Interviewer: What is the starting design, and how does it sit on its target?

Designer: It is a 65-residue helical minibinder, with no reliably predicted placement on its target, a transcriptional repressor from a Candidatus Saccharibacteria bacterium. All structures and outcomes here come from modelling, and none has been checked by experiment.

Interviewer: The target sequence is: MNAQKTFEHTLAKHHQSHTRTRQQVFDALAHHANLSMRELTRRCSNVDRASVYRSVKLFEQLGIIVRIPHGWKYRLELGEAFHEHHHHATCDTCGASIALPEDSTLEDRLQELASRRHFRLTSHQIELHGQCQNCQNN

The starting binder is: SLSKDELKRRVKAAFEQIIEDYKAYMRRRRAAAGGDGGAIAAIDRITEDVVIFLEILMYDTLDDL

In silico complex, binder last:
């Protein structure tokens, strides 16, 4: 099921209306990871900040959004089940971040491993470290 | 002298205290409404709106420091 269908299903399952505001919040985070509340609001046309904030609070309760601490504030991104996102690799030498291709087989394997222990997997994070092409050649 | 990190810590704590005091006040109003469902719903709506506003203001203030 793609991210949009998962979003619609989650709203319906929890008896929540599929509104323009809720769609705009979801779309902004589907296209831009790691947004502040200010950045998210700016990407939602003709929607006041309080409405965006209410949607974020609801989406946190439903697992659609995860709040990530960042200094004295937080950043927002979609929960794992709502990603069509790529993992990233960081170069230990220069700090470059390289987006890796999406791989549904990896996601299925993680779910399978958790299921073997009767554990319901709700999220994961993978840190990849190494050297980018430029740093390998120098 | 007062570092920016210490100033932000103090500002955040002050906002958080204001929010908690407001919630306590609204809990008392809620209790005083007895079983009046209409009054309770209005109190809950107003409480949510004010808390949302205060949280937005807190983070905007921290961003501007």
């Amino acid at each position: 099921m793609n991210a949009q269908k998962t979003f619609e299903h989650t709203l319906a399952k929890h008896h929540q209306s599929h509104t323009r505001t809720r769609q705009q919040v979801f779309d902004a985070l589907a296209h831009h990871a790691n947004l502040s509340m200010r950045e998210l609001t700016r990407r939602c046309s003709n929607v006041d900040r309080a409405s965006v904030y209410r949607s974020v609070k609801l989406f946190e309760q439903l697992g659609i959004i995860v709040r990530i601490p960042h200094g004295w504030k937080y950043r927002l991104e979609l929960g794992e089940a709502f990603h069509e996102h790529h993992h990233h690799a960081t170069c230990d030498t220069c700090g470059a971040s390289i987006a890796l291709p999406e791989d549904s087989t990896l996601e299925d394997r993680l779910q399978e491993l958790a299921s073997r222990r009767h554990f319901r997997l709700t999220s994961h994070q993978i840190e990849l470290h190494g050297q980018c092409q430029n740093c390998q050649n120098n | 002298s007062l570092s920016k990190d210490e100033l932000k810590r103090r500002v955040k704590a002050a906002f958080e205290q204001i929010i908690e005091d407001y919630k306590a006040y609204m809990r008392r109003r809620r209790a005083a409404a007895g079983g009046d469902g209409g009054a309770i719903a209005a109190i809950d709506r107003i409480t949510e709106d004010v808390v949302i506003f205060l949280e937005i203001l807190m983070y905007d203030t921290l961003d501007d420091l």

What happens with E55I and D63V in the binder?

Designer: This candidate is predicted to bind worse than the start. Both swaps replace acids on helix 2 with hydrophobic side chains, but neither design has a dependable pose to explain the loss.

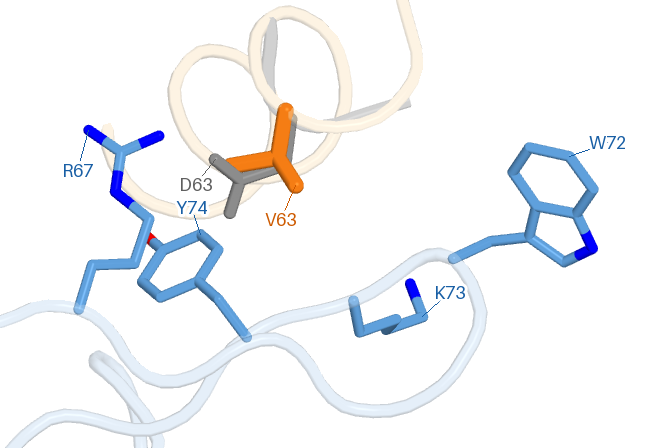
D63V near target R67, W72, K73 and Y74, with the old binder laid onto the new pose; old side chains are gray, new ones orange and target residues blue. In every panel, a dashed line is a polar contact in that particular model; the text goes by what most predictions agree on, which may be fewer bonds.

Interviewer: And R9Y, on helix 1?

Designer: It scores level with the start. The tyrosine rests against the target's loop residue W72, a plausible aromatic pairing, but the swap is not kept.

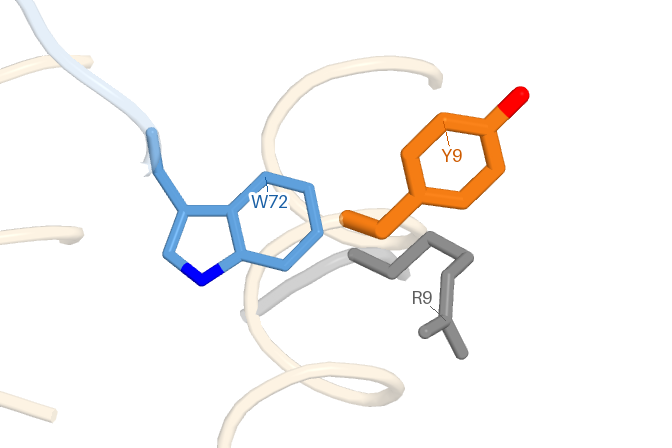
R9Y beside target W72.

Interviewer: What about I52A?

Designer: Predicted affinity falls. Alanine removes hydrophobic surface from helix 2, though the placement remains too uncertain to identify a lost contact.

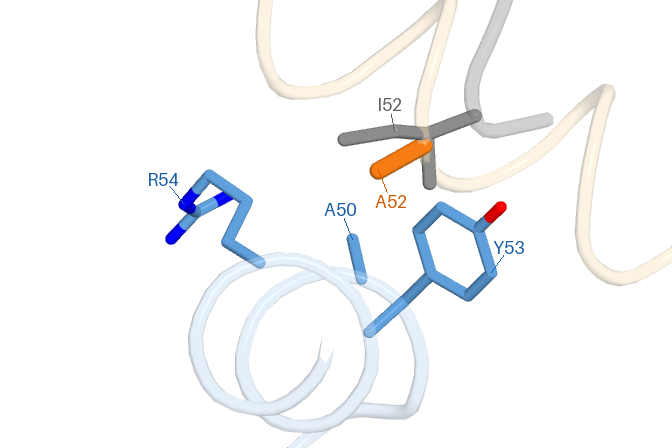
I52A with target A50, Y53 and R54.

Interviewer: How do K8Q and A13E fare together?

Designer: They give a large predicted gain and become the running best. The binder now has a well-defined pose, with Q8 against target W72 and E13 making no lasting contact. Both helix 1 swaps make the binder more negative, which may suit a site rich in arginine and lysine, but neither can be credited alone.

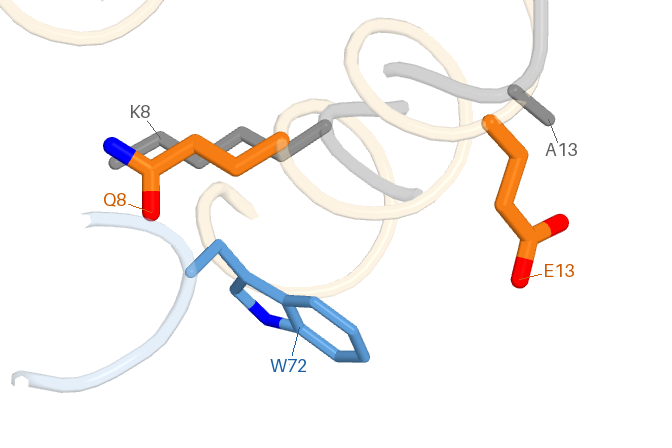
K8Q and A13E, with target W72.

Interviewer: What comes of adding K12Y and E55D?

Designer: The pair is expected to enhance affinity and joins the running best. K12 lay against target W72 and hydrogen-bonded to its backbone; Y12 gives up the bond but offers an aromatic ring for packing. The shorter D55 retains the glutamate's packing and hydrogen bond with target Y53. Either swap could be responsible.

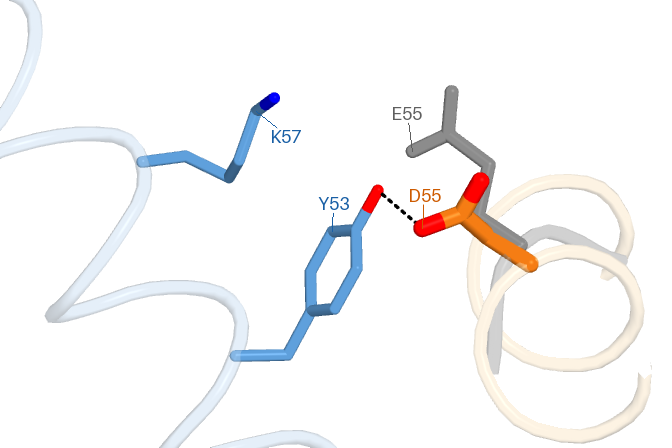
E55D with target Y53 and K57.

Interviewer: And R9K with D63P?

Designer: That candidate scores far below the running best, and its pose becomes uncertain. R9 had leaned on target W72, and D63 had formed a salt bridge with target K73. Proline removes that charge and may distort helix 2, though the lysine could also contribute.

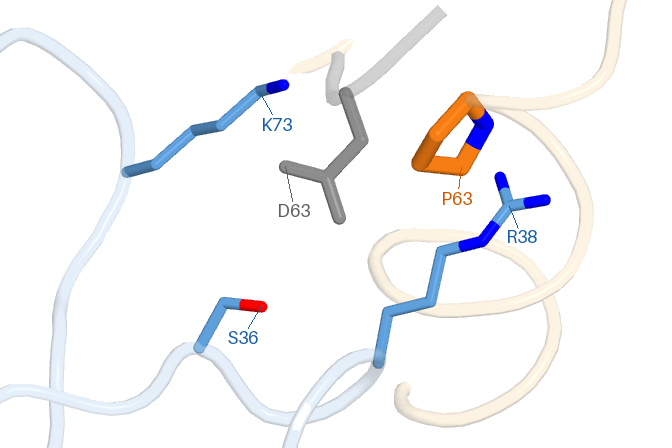
D63P with target S36, R38 and K73.

Interviewer: What does D49E do?

Designer: Predicted affinity is essentially unchanged, so D49 stays. Its salt bridge to target R54 dwindles to a glancing contact with the longer glutamate, suggesting that this bridge is dispensable, at least while the negative charge remains.

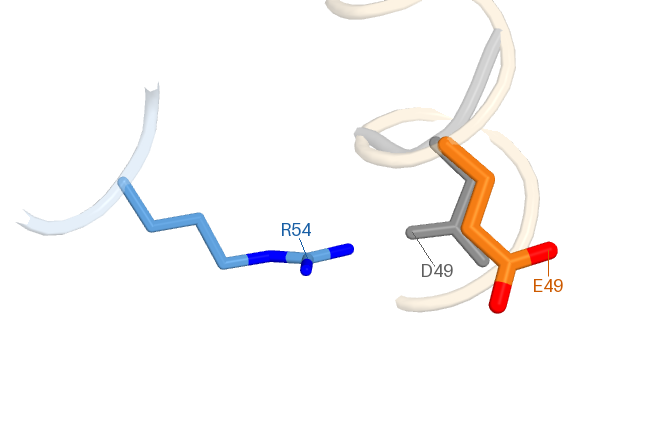
D49E beside target R54.

Interviewer: How about D49Q with Y59I?

Designer: That is a predicted loss. Neutral Q49 lets go of target R54, while I59 packs against target M37 and Y74, where the tyrosine met K73 and Y74. Binder D60 also loses a backbone hydrogen bond to target R38, and binder L62 and D63 lose their hold on K73. The damage is spread out and cannot be assigned to one swap.

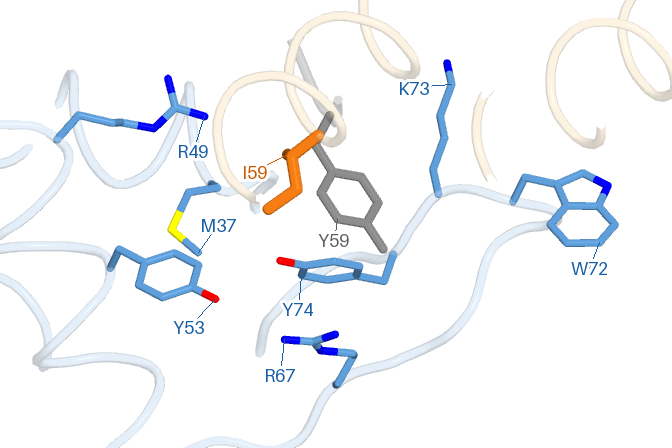
Y59I with target M37, R49, Y53, K73 and Y74.

Interviewer: And I52M with D60Q?

Designer: The candidate is predicted to bind much worse, with no trustworthy pose. I52 had nestled against A50, Y53 and R54 on a target helix, while D60 formed salt bridges with target R38 and R49. A more flexible hydrophobic side chain and a missing charge are both plausible causes.

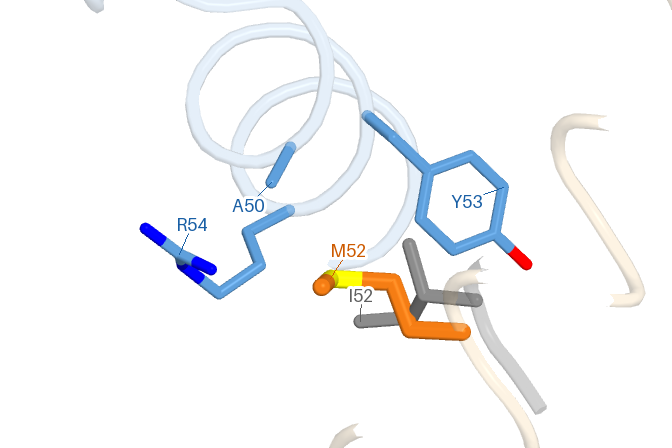
I52M with target A50, Y53 and R54.

Interviewer: What does D63T do by itself?

Designer: It is expected to reduce affinity sharply, and the placement becomes unreliable. Threonine is polar but cannot replace the salt bridge to target K73, so the charge at 63 probably matters.

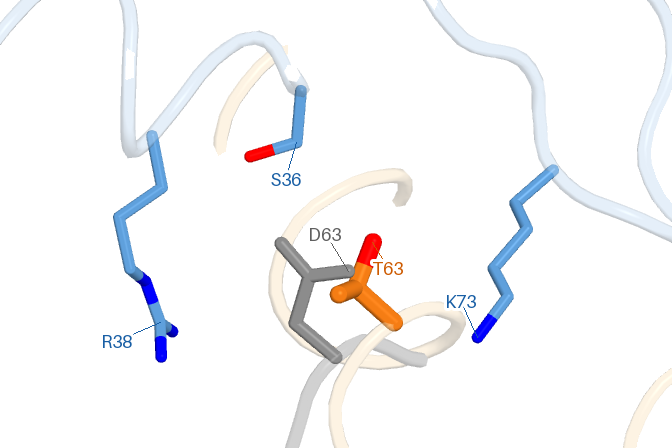
D63T with target S36, R38 and K73.

Interviewer: What about Y59D?

Designer: Predicted affinity rises greatly, making this the running best. The tyrosine lay against the target's strand residues K73 and Y74; aspartate instead packs against and hydrogen-bonds to both Y53 and Y74. A small acceptor seems to suit these tyrosines better than another bulky ring. Binder D63 also settles against target R38, although the hydrogen bonds from D55 to target Y53 and from D60 to R38 disappear.

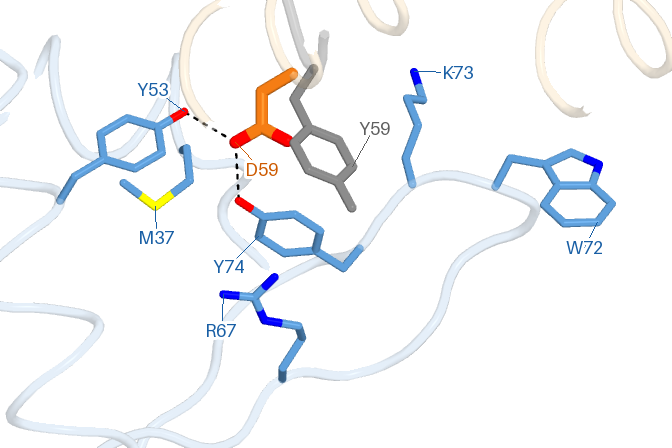
Y59D with target M37, Y53, K73 and Y74.

Interviewer: And D60E?

Designer: It scores about the same as the running best, which keeps D60. Either acid bridges target R38 and R49, whose flexible side chains can presumably accommodate the extra length.

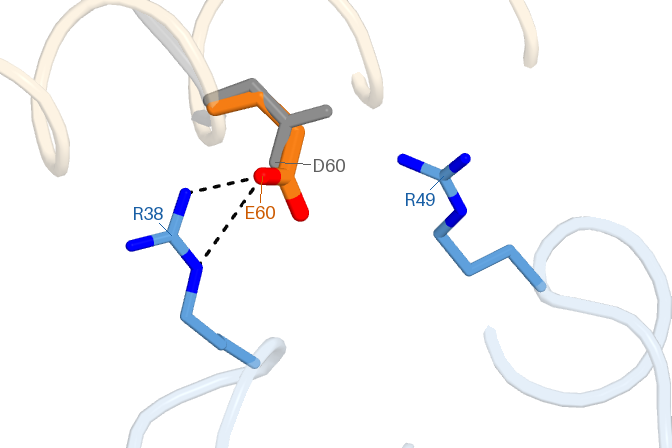
D60E with target R38 and R49.

Interviewer: How do D49W and I56Y fare?

Designer: They bring a large predicted loss and leave the pose in doubt. D49 had paired with target R54, and I56 had fitted against target R49 and Y53. The big rings may crowd the target helix, and a charge is lost too, but these effects cannot be separated.

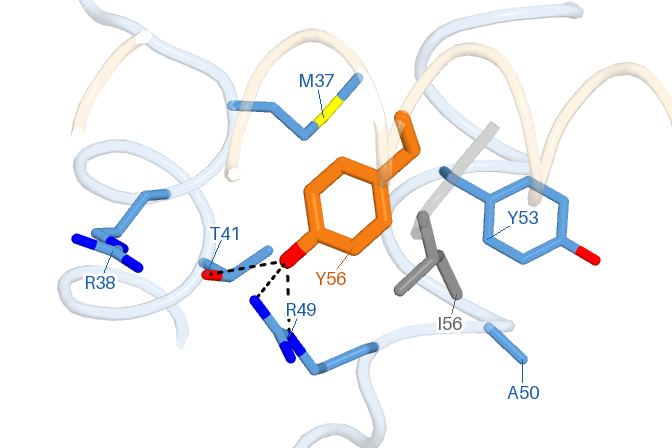
I56Y with target M37, R38, R49, A50 and Y53.

Interviewer: What about E48T with D64E?

Designer: This pair scores below the running best. E48 only grazed target R54, whereas D64 made a salt bridge with target R38, and neither replacement holds a contact. The broken bridge is a plausible cause, but so is the charge removed at 48.

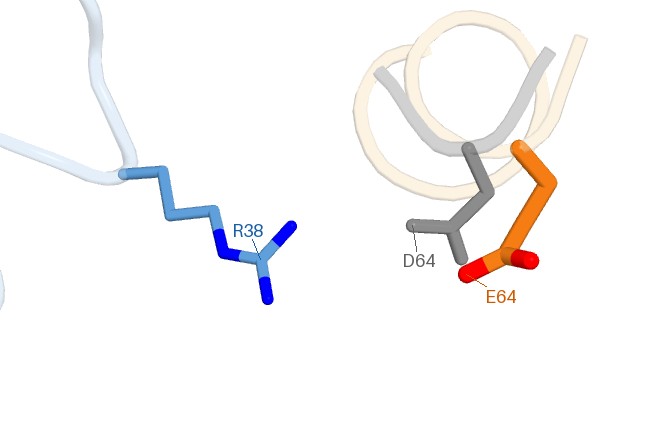
D64E beside target R38.

Interviewer: And I52Y with L62W?

Designer: Predicted affinity falls steeply, and no clear placement survives. I52 had packed against target A50, Y53 and R54, and L62 against target K73. One or both aromatic replacements may be too large for these spots.

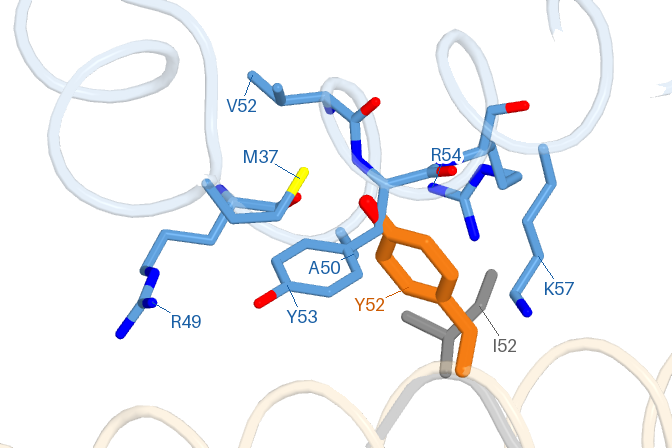
I52Y laid onto the earlier design's pose, with target A50, Y53 and R54.

Interviewer: What happens with I56T and D59Y?

Designer: The candidate is predicted to bind far worse. T56 still touches target R49 but loses Y53, and Y59 returns to target K73 and Y74, giving up the aspartate's hydrogen bonds. Binder E48 gains a salt bridge to target R54 and D55 a hydrogen bond to Y53, apparently without compensating. Undoing Y59D probably explains at least part of the loss.

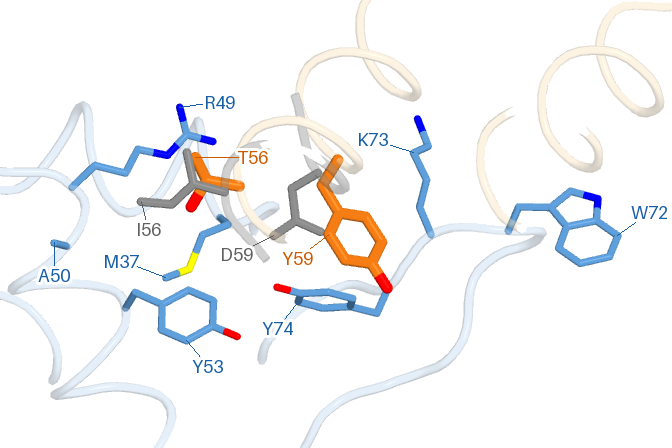
D59Y and I56T with target R49, Y53, K73 and Y74.

Interviewer: And V51A with L62G?

Designer: They are expected to reduce affinity greatly. Position 51 has no persistent target contact either way, while G62 scarcely reaches target K73, which the leucine packed against. On helix 1, Y12 picks up K73, but D5 and Q8 lose target W72. Glycine may also loosen helix 2.

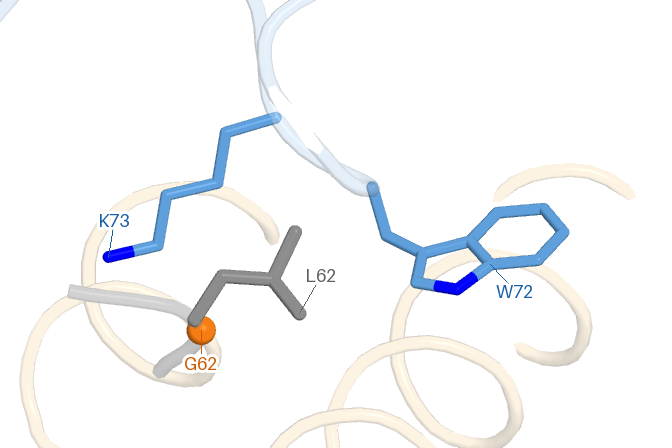
L62G with target W72 and K73.

Interviewer: What about L62A alone?

Designer: That is also a large predicted loss. Alanine does not reach target K73, binder D5 and Q8 again lose W72, and D59 stops packing against Y74. Since alanine favors helices, missing bulk is the likelier cause: leucine seems to brace this whole region.

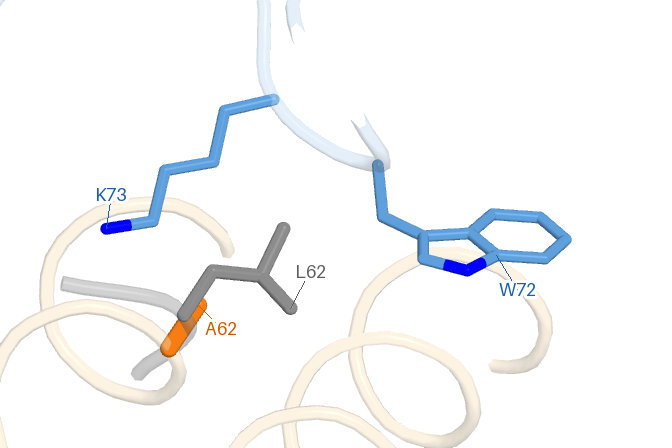
L62A with target W72 and K73.

Interviewer: How does I56L fare?

Designer: It is predicted to bind worse. Leucine still meets target R49 and Y53, but binder D59 loses Y53 and D63 stops packing against R38. E48 gains a salt bridge to target R54 and D55 a hydrogen bond to Y53, yet the different branching seems to unsettle more valuable contacts.

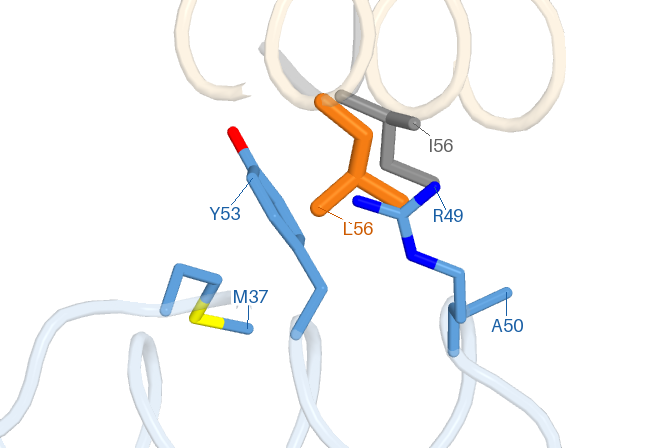
I56L with target M37, R49, A50 and Y53.

Interviewer: Which design comes out best overall?

Designer: The one carrying K8Q, K12Y, A13E, E55D and Y59D. It has a confidently modelled interface and is predicted to bind far better than the start.

Its sequence is: SLSKDELQRRVYEAFEQIIEDYKAYMRRRRAAAGGDGGAIAAIDRITEDVVIFLDILMDDTLDDL

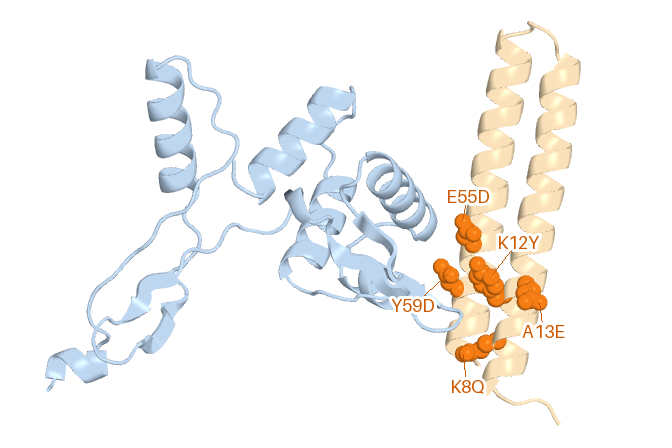
The final complex, with the target pale blue, the binder pale orange and side chains that differ from the start as orange spheres.

Interviewer: So what does this target want from a binder?

Designer: The predictions favor an acidic helix with closely fitted hydrophobic side chains. The clearest preferences are aspartate at binder position 59 for target Y53 and Y74, aspartate at 63 for R38 and K73, leucine at 62 against K73, and isoleucine at 56 against R49 and Y53. Binder I52 covers target A50, Y53 and R54, and D55 adds packing on Y53. Either acid serves at 49, near target R54, and at 60, facing R38 and R49, while D64 also pairs with R38. On the other helix, binder D5, Q8, R9 and Y12 surround target W72.

The predictions argue against neutralizing 63, shrinking 62, restoring tyrosine at 59 or even changing the branching at 56. Large aromatics at 49, 52, 56 and 62 also look unfavorable, though that evidence comes only from paired swaps.